The target is cellulose synthase subunit D from Pseudacidovorax.

Target sequence: MELGEGLPDSELKALFARLGRRVAQSMPLERCQTVAELEAAMNRAWADMRWGFVRLHEDEDRLWLQHHCQPLVASFGSVSLPWAQSFFEGVYEGWLEAQGSPAALAVSALVPDAVEPTVSPRIHLQLHRRADR

Starting nanobody, numbered sequentially along its chain: QVQLQESGGGLVQAGGSLRLSCAASERLLGLKMMGWFRQAPGREREFLAQIIVLIEMTYYAESVKDRTTISRDNAKNTVYLEMNNLNADDTGIYFCAARTNSNGADRTAFEYWGQGTQVTVSS

The predicted pose of the binder on its target:
Amino acid sequence: MELGEGLPDSELKALFARLGRRVAQSMPLERCQTVAELEAAMNRAWADMRWGFVRLHEDEDRLWLQHHCQPLVASFGSVSLPWAQSFFEGVYEGWLEAQGSPAALAVSALVPDAVEPTVSPRIHLQLHRRADR
Amino acid sequence: QVQLQESGGGLVQAGGSLRLSCAASERLLGLKMMGWFRQAPGREREFLAQIIVLIEMTYYAESVKDRTTISRDNAKNTVYLEMNNLNADDTGIYFCAARTNSNGADRTAFEYWGQGTQVTVSS
């Protein structure tokens, strides 16, 4: 499947990240006090869209986000995974910024080392501090 | 053992701004949530703001949300409170507080407290 014929992958990823941020703006979350409340609010929005659900996990150093049952790879195949990842990065960054998370923090999808879940609807993301330049 | 030290208090003119710092003696990573409270003479301690340290997600008391900012220095073990447009009702002792659990709903369950710093707003 080809999306954005003639566009480099980096431009396509940027486009979908911007689209994800627009989704976050159009479906704002209520103000949350805890990570558990944030997960519940995010999942109310995902349920309304029928785009699966997210699990948030906070350990010593990181917040992990596991998005389950997203439809993009199932609809467009594994070639869509890079820009599907960028889309969810944009949504989660937008929601977290609205909750007070600073722009210096970013959400990035994890690149599997040797895993090829070509049909898997699950995307793993983490919240981290942006690298300087 | 965690020690919290507030600074930045003192005399401030009405209409001015308050900028407080809270330095933690140890790693902020073990402190999952930090907050600011204040206590005016003869009144109960009042919640102002909190931040979930790792994700820097913030929450504010309704009475001050329009003029208050809590933030964290990414290079230091320090959390800040900024409050603008001060008036006499803002006079009191300001406390930094911390807890090791970001999932608890009860804000009165903060475990560690600073000694407080006096802020006095004059007209």

Every structure and outcome here is computed by a model, not measured in an experiment.

What happens when the starting binder takes Y59F in CDR2 and R107M in CDR3?

Prediction: The pair is tolerated, ranking about the same. Phe59 keeps the tyrosine's contact with target Gln33 and also reaches target Arg31. Met107 only grazes Gln33, where the arginine made a hydrogen bond, so that bond appears dispensable in this combination. The starting design remains the current lead.

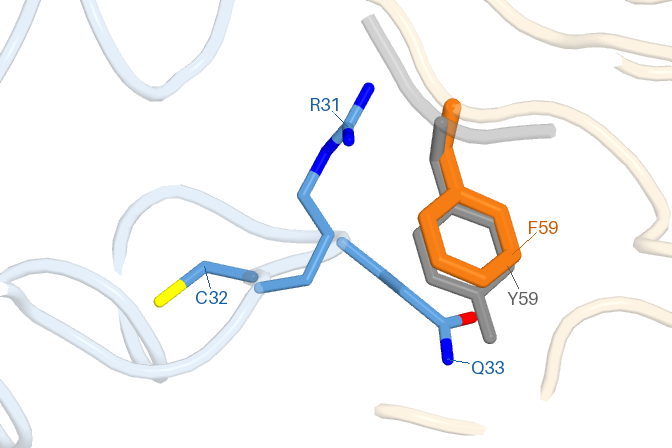
Y59F beside target Arg31, Cys32 and Gln33, with the old side chain in gray, the new one in orange and target residues in blue. Throughout, dashed lines are the polar contacts of just the one model drawn; the description keeps to bonds found in a majority of the models.

How does the binder fare with L54S in CDR2, together with R107Q?

Prediction: These changes are also tolerated, and the current lead stays. Ser54 sits against target Glu58, Asp61 and Arg62 as the leucine did, and adds a hydrogen bond to Glu58. Gln107 touches target Gln33 without the old hydrogen bond, and binder Lys32 loses its bond to the backbone of target Asp59. Gains and losses may roughly cancel.

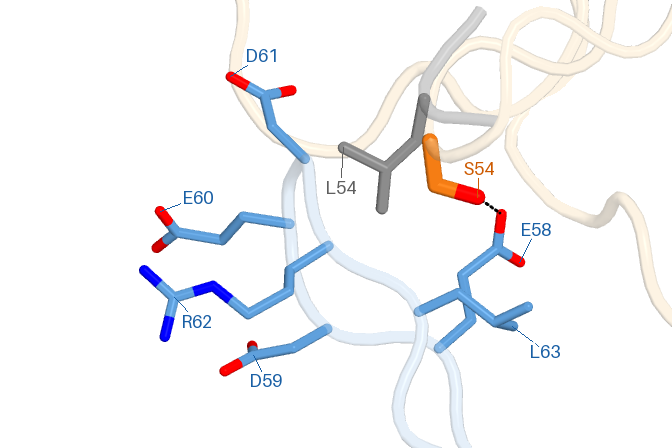
L54S alongside the target stretch from Glu58 to Leu63.

What does N103R do in CDR3?

Prediction: It is advantageous. Binder Asn103 made a hydrogen bond to the backbone of target Ala36. The longer arginine lies along target Val35 and Ala36, forms a salt bridge with target Glu39 and bonds to the backbone of target Leu56. Arginine probably suits this spot because its hydrocarbon stem can cover small nonpolar residues while its charged tip reaches an acid. N103R joins the current lead.

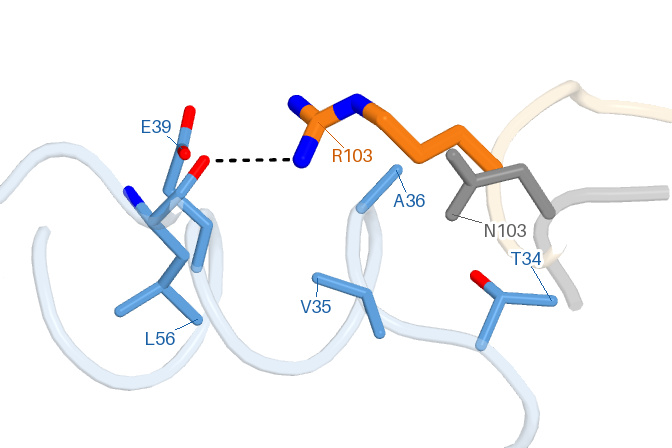
N103R with target Val35, Ala36, Glu39 and Leu56.

What about changing two CDR2 neighbors at once, I55G and E56L?

Prediction: The design ranks far lower and is set aside. In the current lead, Ile55 nestles against target Leu63 and Leu127, while Glu56 touches target Pro102 and pairs with the charge of target Arg129. The variant cannot be placed reliably on the target, so its contacts are unknown. Losing either the hydrophobic side chain or the salt bridge could be responsible, and glycine may also loosen the loop.

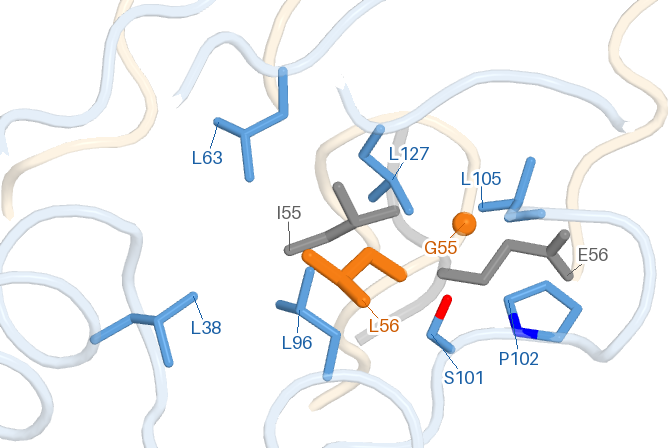
I55G and E56L, with target residues including Leu63, Pro102, Leu105 and Leu127.

Where does T58S in CDR2, combined with R107Q, leave the binder?

Prediction: It ranks lower, and neither change is kept. Binder Thr58 only brushes target Arg31, Cys32 and Gln99 in the current lead, and serine brushes just Arg31 and Gln99. Gln107 again gives up the hydrogen bond to target Gln33. Since R107Q was tolerated in an earlier pairing, suspicion falls on the serine, but this step does not isolate it.

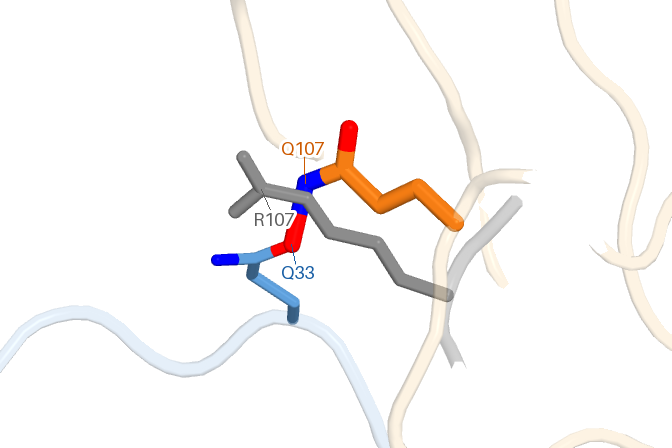
R107Q next to target Gln33.

How do L54W and Y59R play out together?

Prediction: They are strongly damaging, so the current lead holds. Binder Leu54 rested against target Glu58, Asp61, Arg62 and Leu63, and binder Tyr59 lay against target Arg31 and Gln33, hydrogen bonding to the latter. No trustworthy arrangement emerges for the variant. Tryptophan may be too bulky for that turn of the target, or the new arginine may be repelled by target Arg31, though both ideas are conjecture.

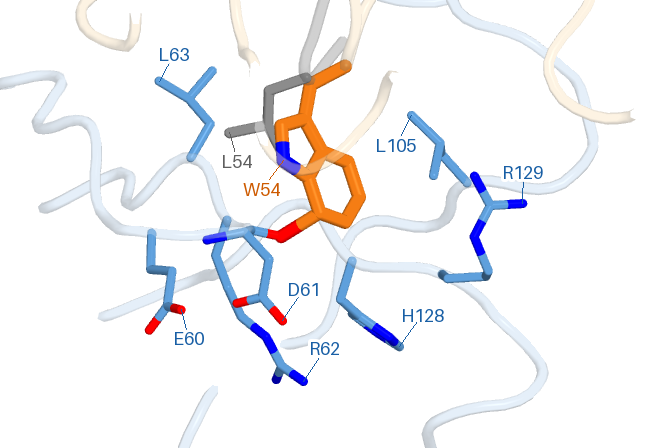
L54W with target residues including Glu60, Asp61, Arg62 and Leu63.

What comes of Q50N and I52H, both in CDR2?

Prediction: The pair ranks higher. Asn50 preserves the glutamine's hydrogen bond to the backbone of target Gln33 and settles against that residue. His52 trades the isoleucine's contacts with target Thr34 and Val35 for a hydrogen bond to target Glu58. Nearby, binder Thr58 regains hydrogen bonds to target Arg31 and Gln99 that it had at the start. A better polar fit may explain the gain, though neither change can be credited alone. Both enter the current lead.

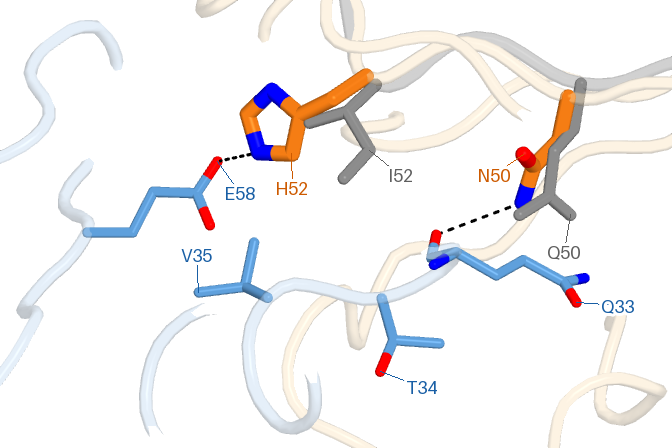
Q50N and I52H facing target Gln33, Thr34, Val35 and Glu58.

What does Y59F do on its own in this background?

Prediction: It is tolerated, with no real shift in rank. Either ring lies against target Arg31, Cys32 and Gln33, which suggests that the aromatic surface does the work and the hydroxyl adds little. The current lead keeps Tyr59.

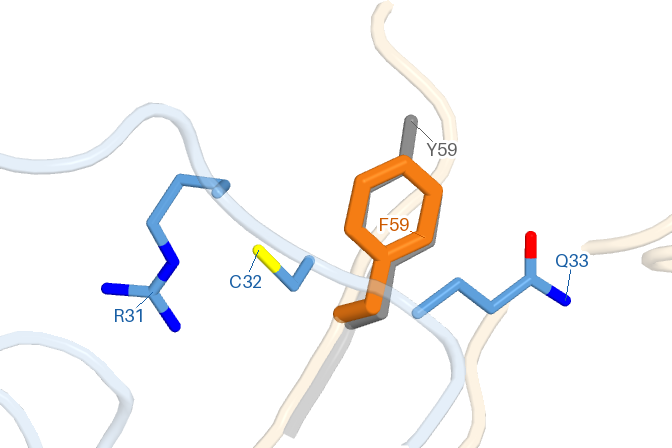
Y59F against target Arg31, Cys32 and Gln33.

How does CDR3 respond to S102R?

Prediction: The change is damaging and is dropped. Binder Ser102 made a backbone-to-backbone hydrogen bond with target Val35 and another hydrogen bond to target Glu58. Arginine finds no lasting contact, and neighboring binder Arg103 loses its touch on Val35. Despite the nearby acid, this position seems to need a side chain small enough to let the two backbones meet.

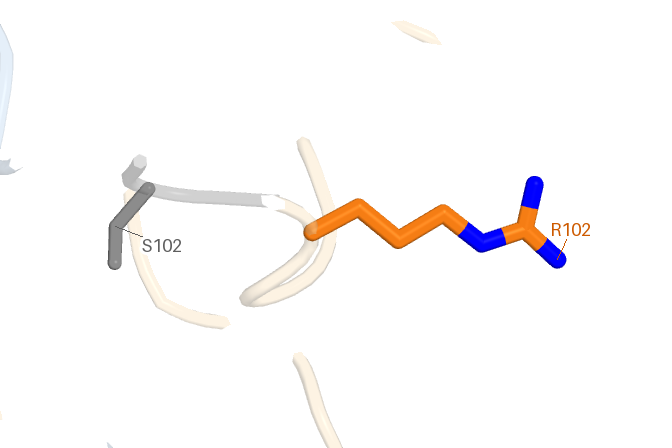
S102R with the old binder laid onto the new pose, and no target residue close enough to be drawn.

What if the binder takes H52R?

Prediction: It ranks far lower, and His52 stays. The histidine hydrogen bonded to target Glu58, whereas the arginine variant has no dependable placement from which to read contacts. Arginine could in principle pair with that glutamate. However, both isoleucine and histidine are accommodated here, so a long, charged side chain may simply not fit.

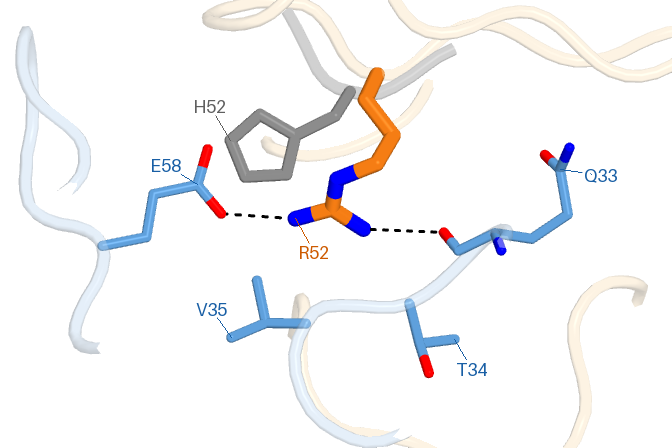
H52R with target Gln33, Thr34, Val35 and Glu58.

What is the effect of I55Y in CDR2?

Prediction: It is severely damaging. Like the isoleucine, Tyr55 meets target Leu63 and Leu127 and bonds through its backbone to target Ser101. It also touches target Glu58, while binder Phe47 loses contact with target Gln33. These contacts do not account for so large a drop, although a big ring with a polar tip might strain a leucine-lined site. The current lead keeps Ile55.

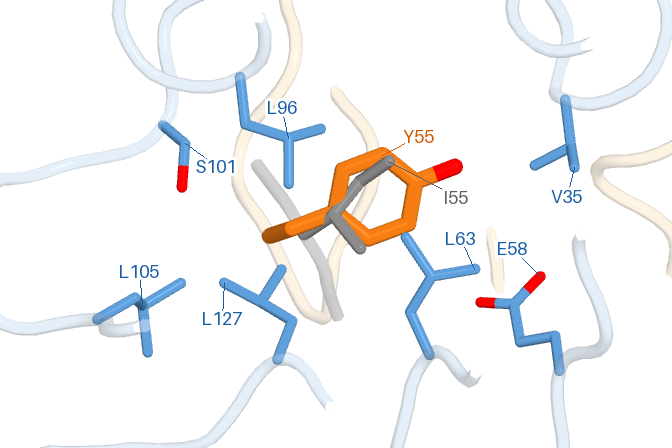
I55Y among target residues including Glu58, Leu63, Ser101 and Leu127.

How does M57V fare, a little further along the same loop?

Prediction: This step ranks far lower and is not carried forward. Binder Met57 spanned target Thr34, Val35 and Gln99, but valine reaches only Gln99. Both side chains are hydrophobic, so the likely difference is shape: long, flexible methionine can bridge separate parts of the target that a short, branched residue cannot.

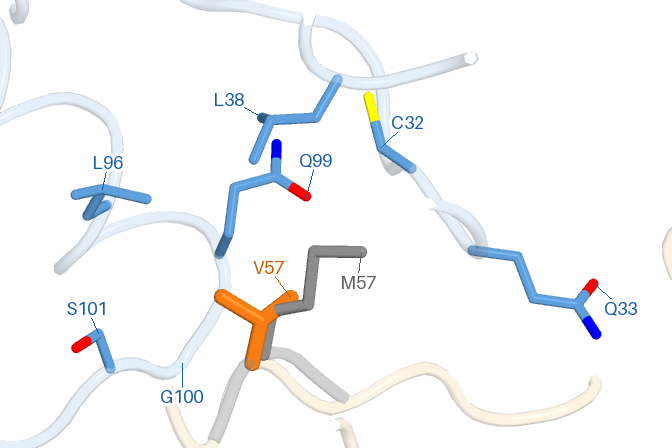
M57V with target residues including Cys32, Leu38, Leu96 and Gln99.

What follows from pairing L29S in CDR1 with T58P?

Prediction: The pair is advantageous and passes into the current lead. Binder Leu29 only skimmed target Glu60 and Asp61, while serine sits against Glu60. Pro58 gives up the threonine's hydrogen bonds to target Arg31 and Gln99 and rests on target Gly100. Elsewhere, binder Glu56 gains contact with target Leu105, and binder Arg103 with target Ala36. Proline may steady the backbone, and serine may suit an acidic loop better than leucine, but their contributions cannot be separated.

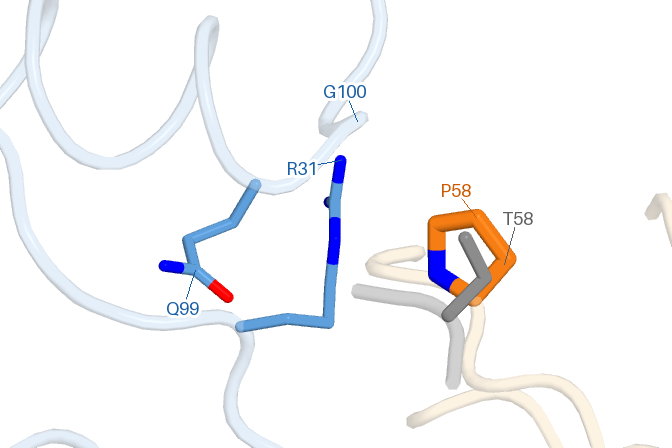
T58P near target Arg31, Gln99 and Gly100.

What happens when that position changes again, with P58Y?

Prediction: The design ranks lower, so proline stays. Tyr58 still touches target Gly100 and restores the backbone hydrogen bond with target Gln99. However, binder Met57 loses target Cys32, and binder Arg103 slips away from target Val35 and Ala36. The recovered bond seems to be worth less than the fit across the rest of the interface.

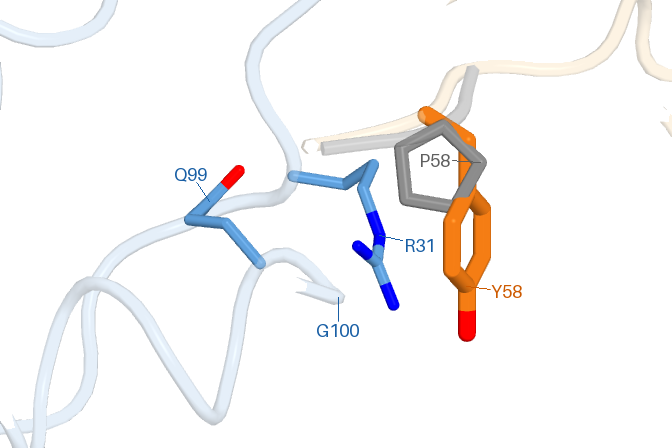
P58Y near target Arg31, Gln99 and Gly100.

How does the binder handle G30P in CDR1 along with Y59N?

Prediction: The combination is damaging and is left behind. Neither glycine nor proline at binder position 30 holds a stable contact with the target. Asn59 retains only target Gln33, where tyrosine also covered Arg31 and Cys32, and binder Met57 loses target Leu38. The missing ring is a plausible cause, though proline could also alter the shape of CDR1.

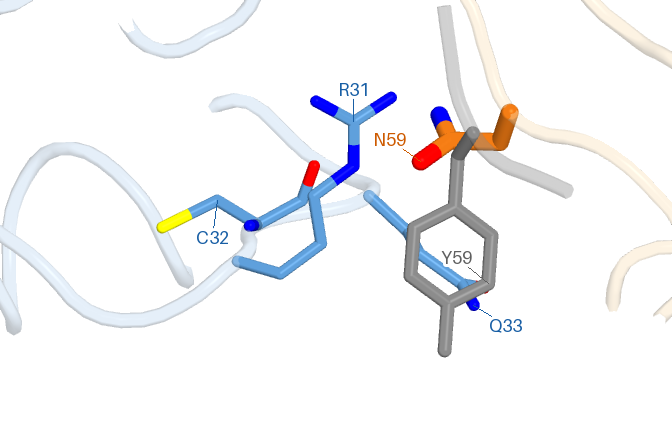
Y59N beside target Arg31, Cys32 and Gln33.

What does G104P do in CDR3?

Prediction: It is tolerated, ranking level with the current lead, and is not adopted. Proline makes fuller contact with target Thr34 than the glycine did, but binder Arg103 loses contact with target Val35. The loop appears to accept the stiffer residue without a net benefit.

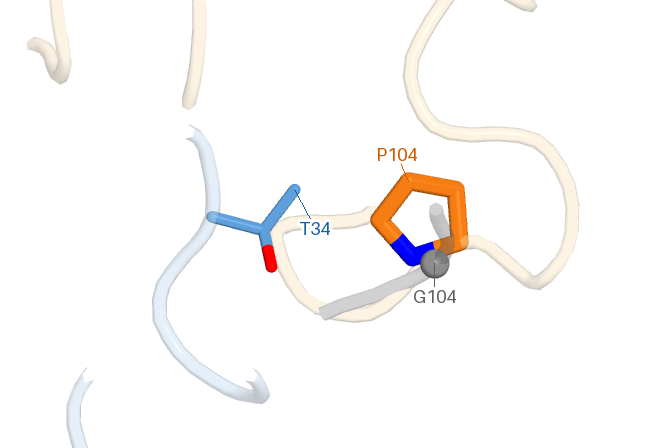
G104P next to target Thr34.

Where do L54N and P58V take the design?

Prediction: It falls far below the current lead, and both changes are discarded. Asn54 keeps the leucine's contact with target Asp61 but loses target Arg62. Val58 exchanges the proline's contact with target Gly100 for backbone hydrogen bonds to target Arg31 and Gln99. As with P58Y, binder Met57 loses target Cys32 and binder Arg103 loses target Ala36. That echo suggests removing proline contributes, although the asparagine may share the blame.

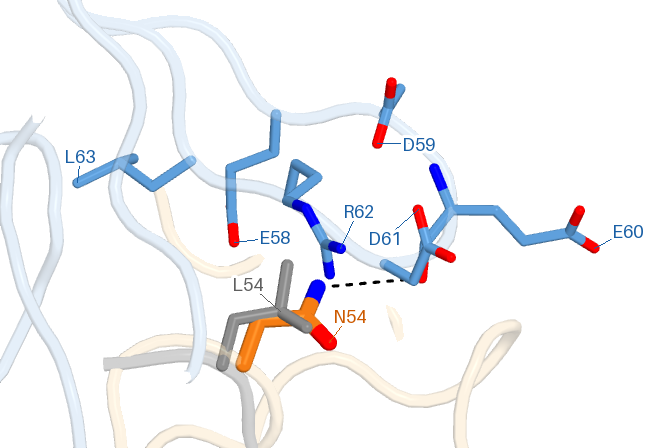
L54N alongside the target stretch from Glu58 to Leu63.

The best design overall carries L29S, Q50N, I52H, T58P and N103R. It ranks far higher than the starting nanobody, and its interface is predicted with confidence.

Final sequence: QVQLQESGGGLVQAGGSLRLSCAASERLSGLKMMGWFRQAPGREREFLANIHVLIEMPYYAESVKDRTTISRDNAKNTVYLEMNNLNADDTGIYFCAARTNSRGADRTAFEYWGQGTQVTVSS

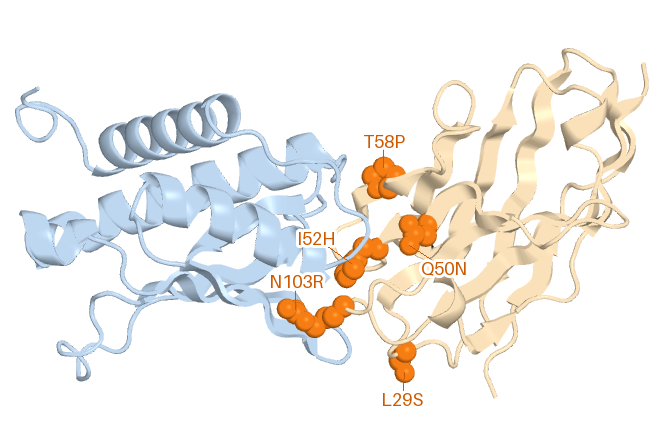
The whole final complex, with the target in pale blue, the binder in pale orange and the side chains that differ from the start as orange spheres.

Against this target, the predictions favor a CDR2 built around hydrophobic residues of particular shapes. Binder Ile55 supplies a compact aliphatic group for target Leu63, Leu96 and Leu127, and binder Met57 has the reach to touch target Cys32, Thr34, Leu38 and Gln99. Proline is the preferred residue at binder position 58, over target Gly100, at least alongside Ser29. Position 59 takes an aromatic ring, either tyrosine or phenylalanine, across target Arg31 to Gln33.

Around that core, the predictions favor polar partners for the target's charges. The clearest single gain is binder Arg103, which reaches target Glu39. Binder His52, introduced with Asn50, and the small Ser102 both hydrogen bond to target Glu58, while binder Glu56 pairs with target Arg129. There appears to be more freedom at binder positions 104 and 107, and position 54 accepts serine as well as leucine.

The binder changes to avoid are arginine at 52 or 102, tyrosine at 55 or 58, and valine at 57. The pairs I55G with E56L, L54W with Y59R, and L54N with P58V are also strongly disfavored, and T58S with R107Q and G30P with Y59N less so. In these models, an added charge or hydrogen bond seems to help only where the side chain also fits its surroundings.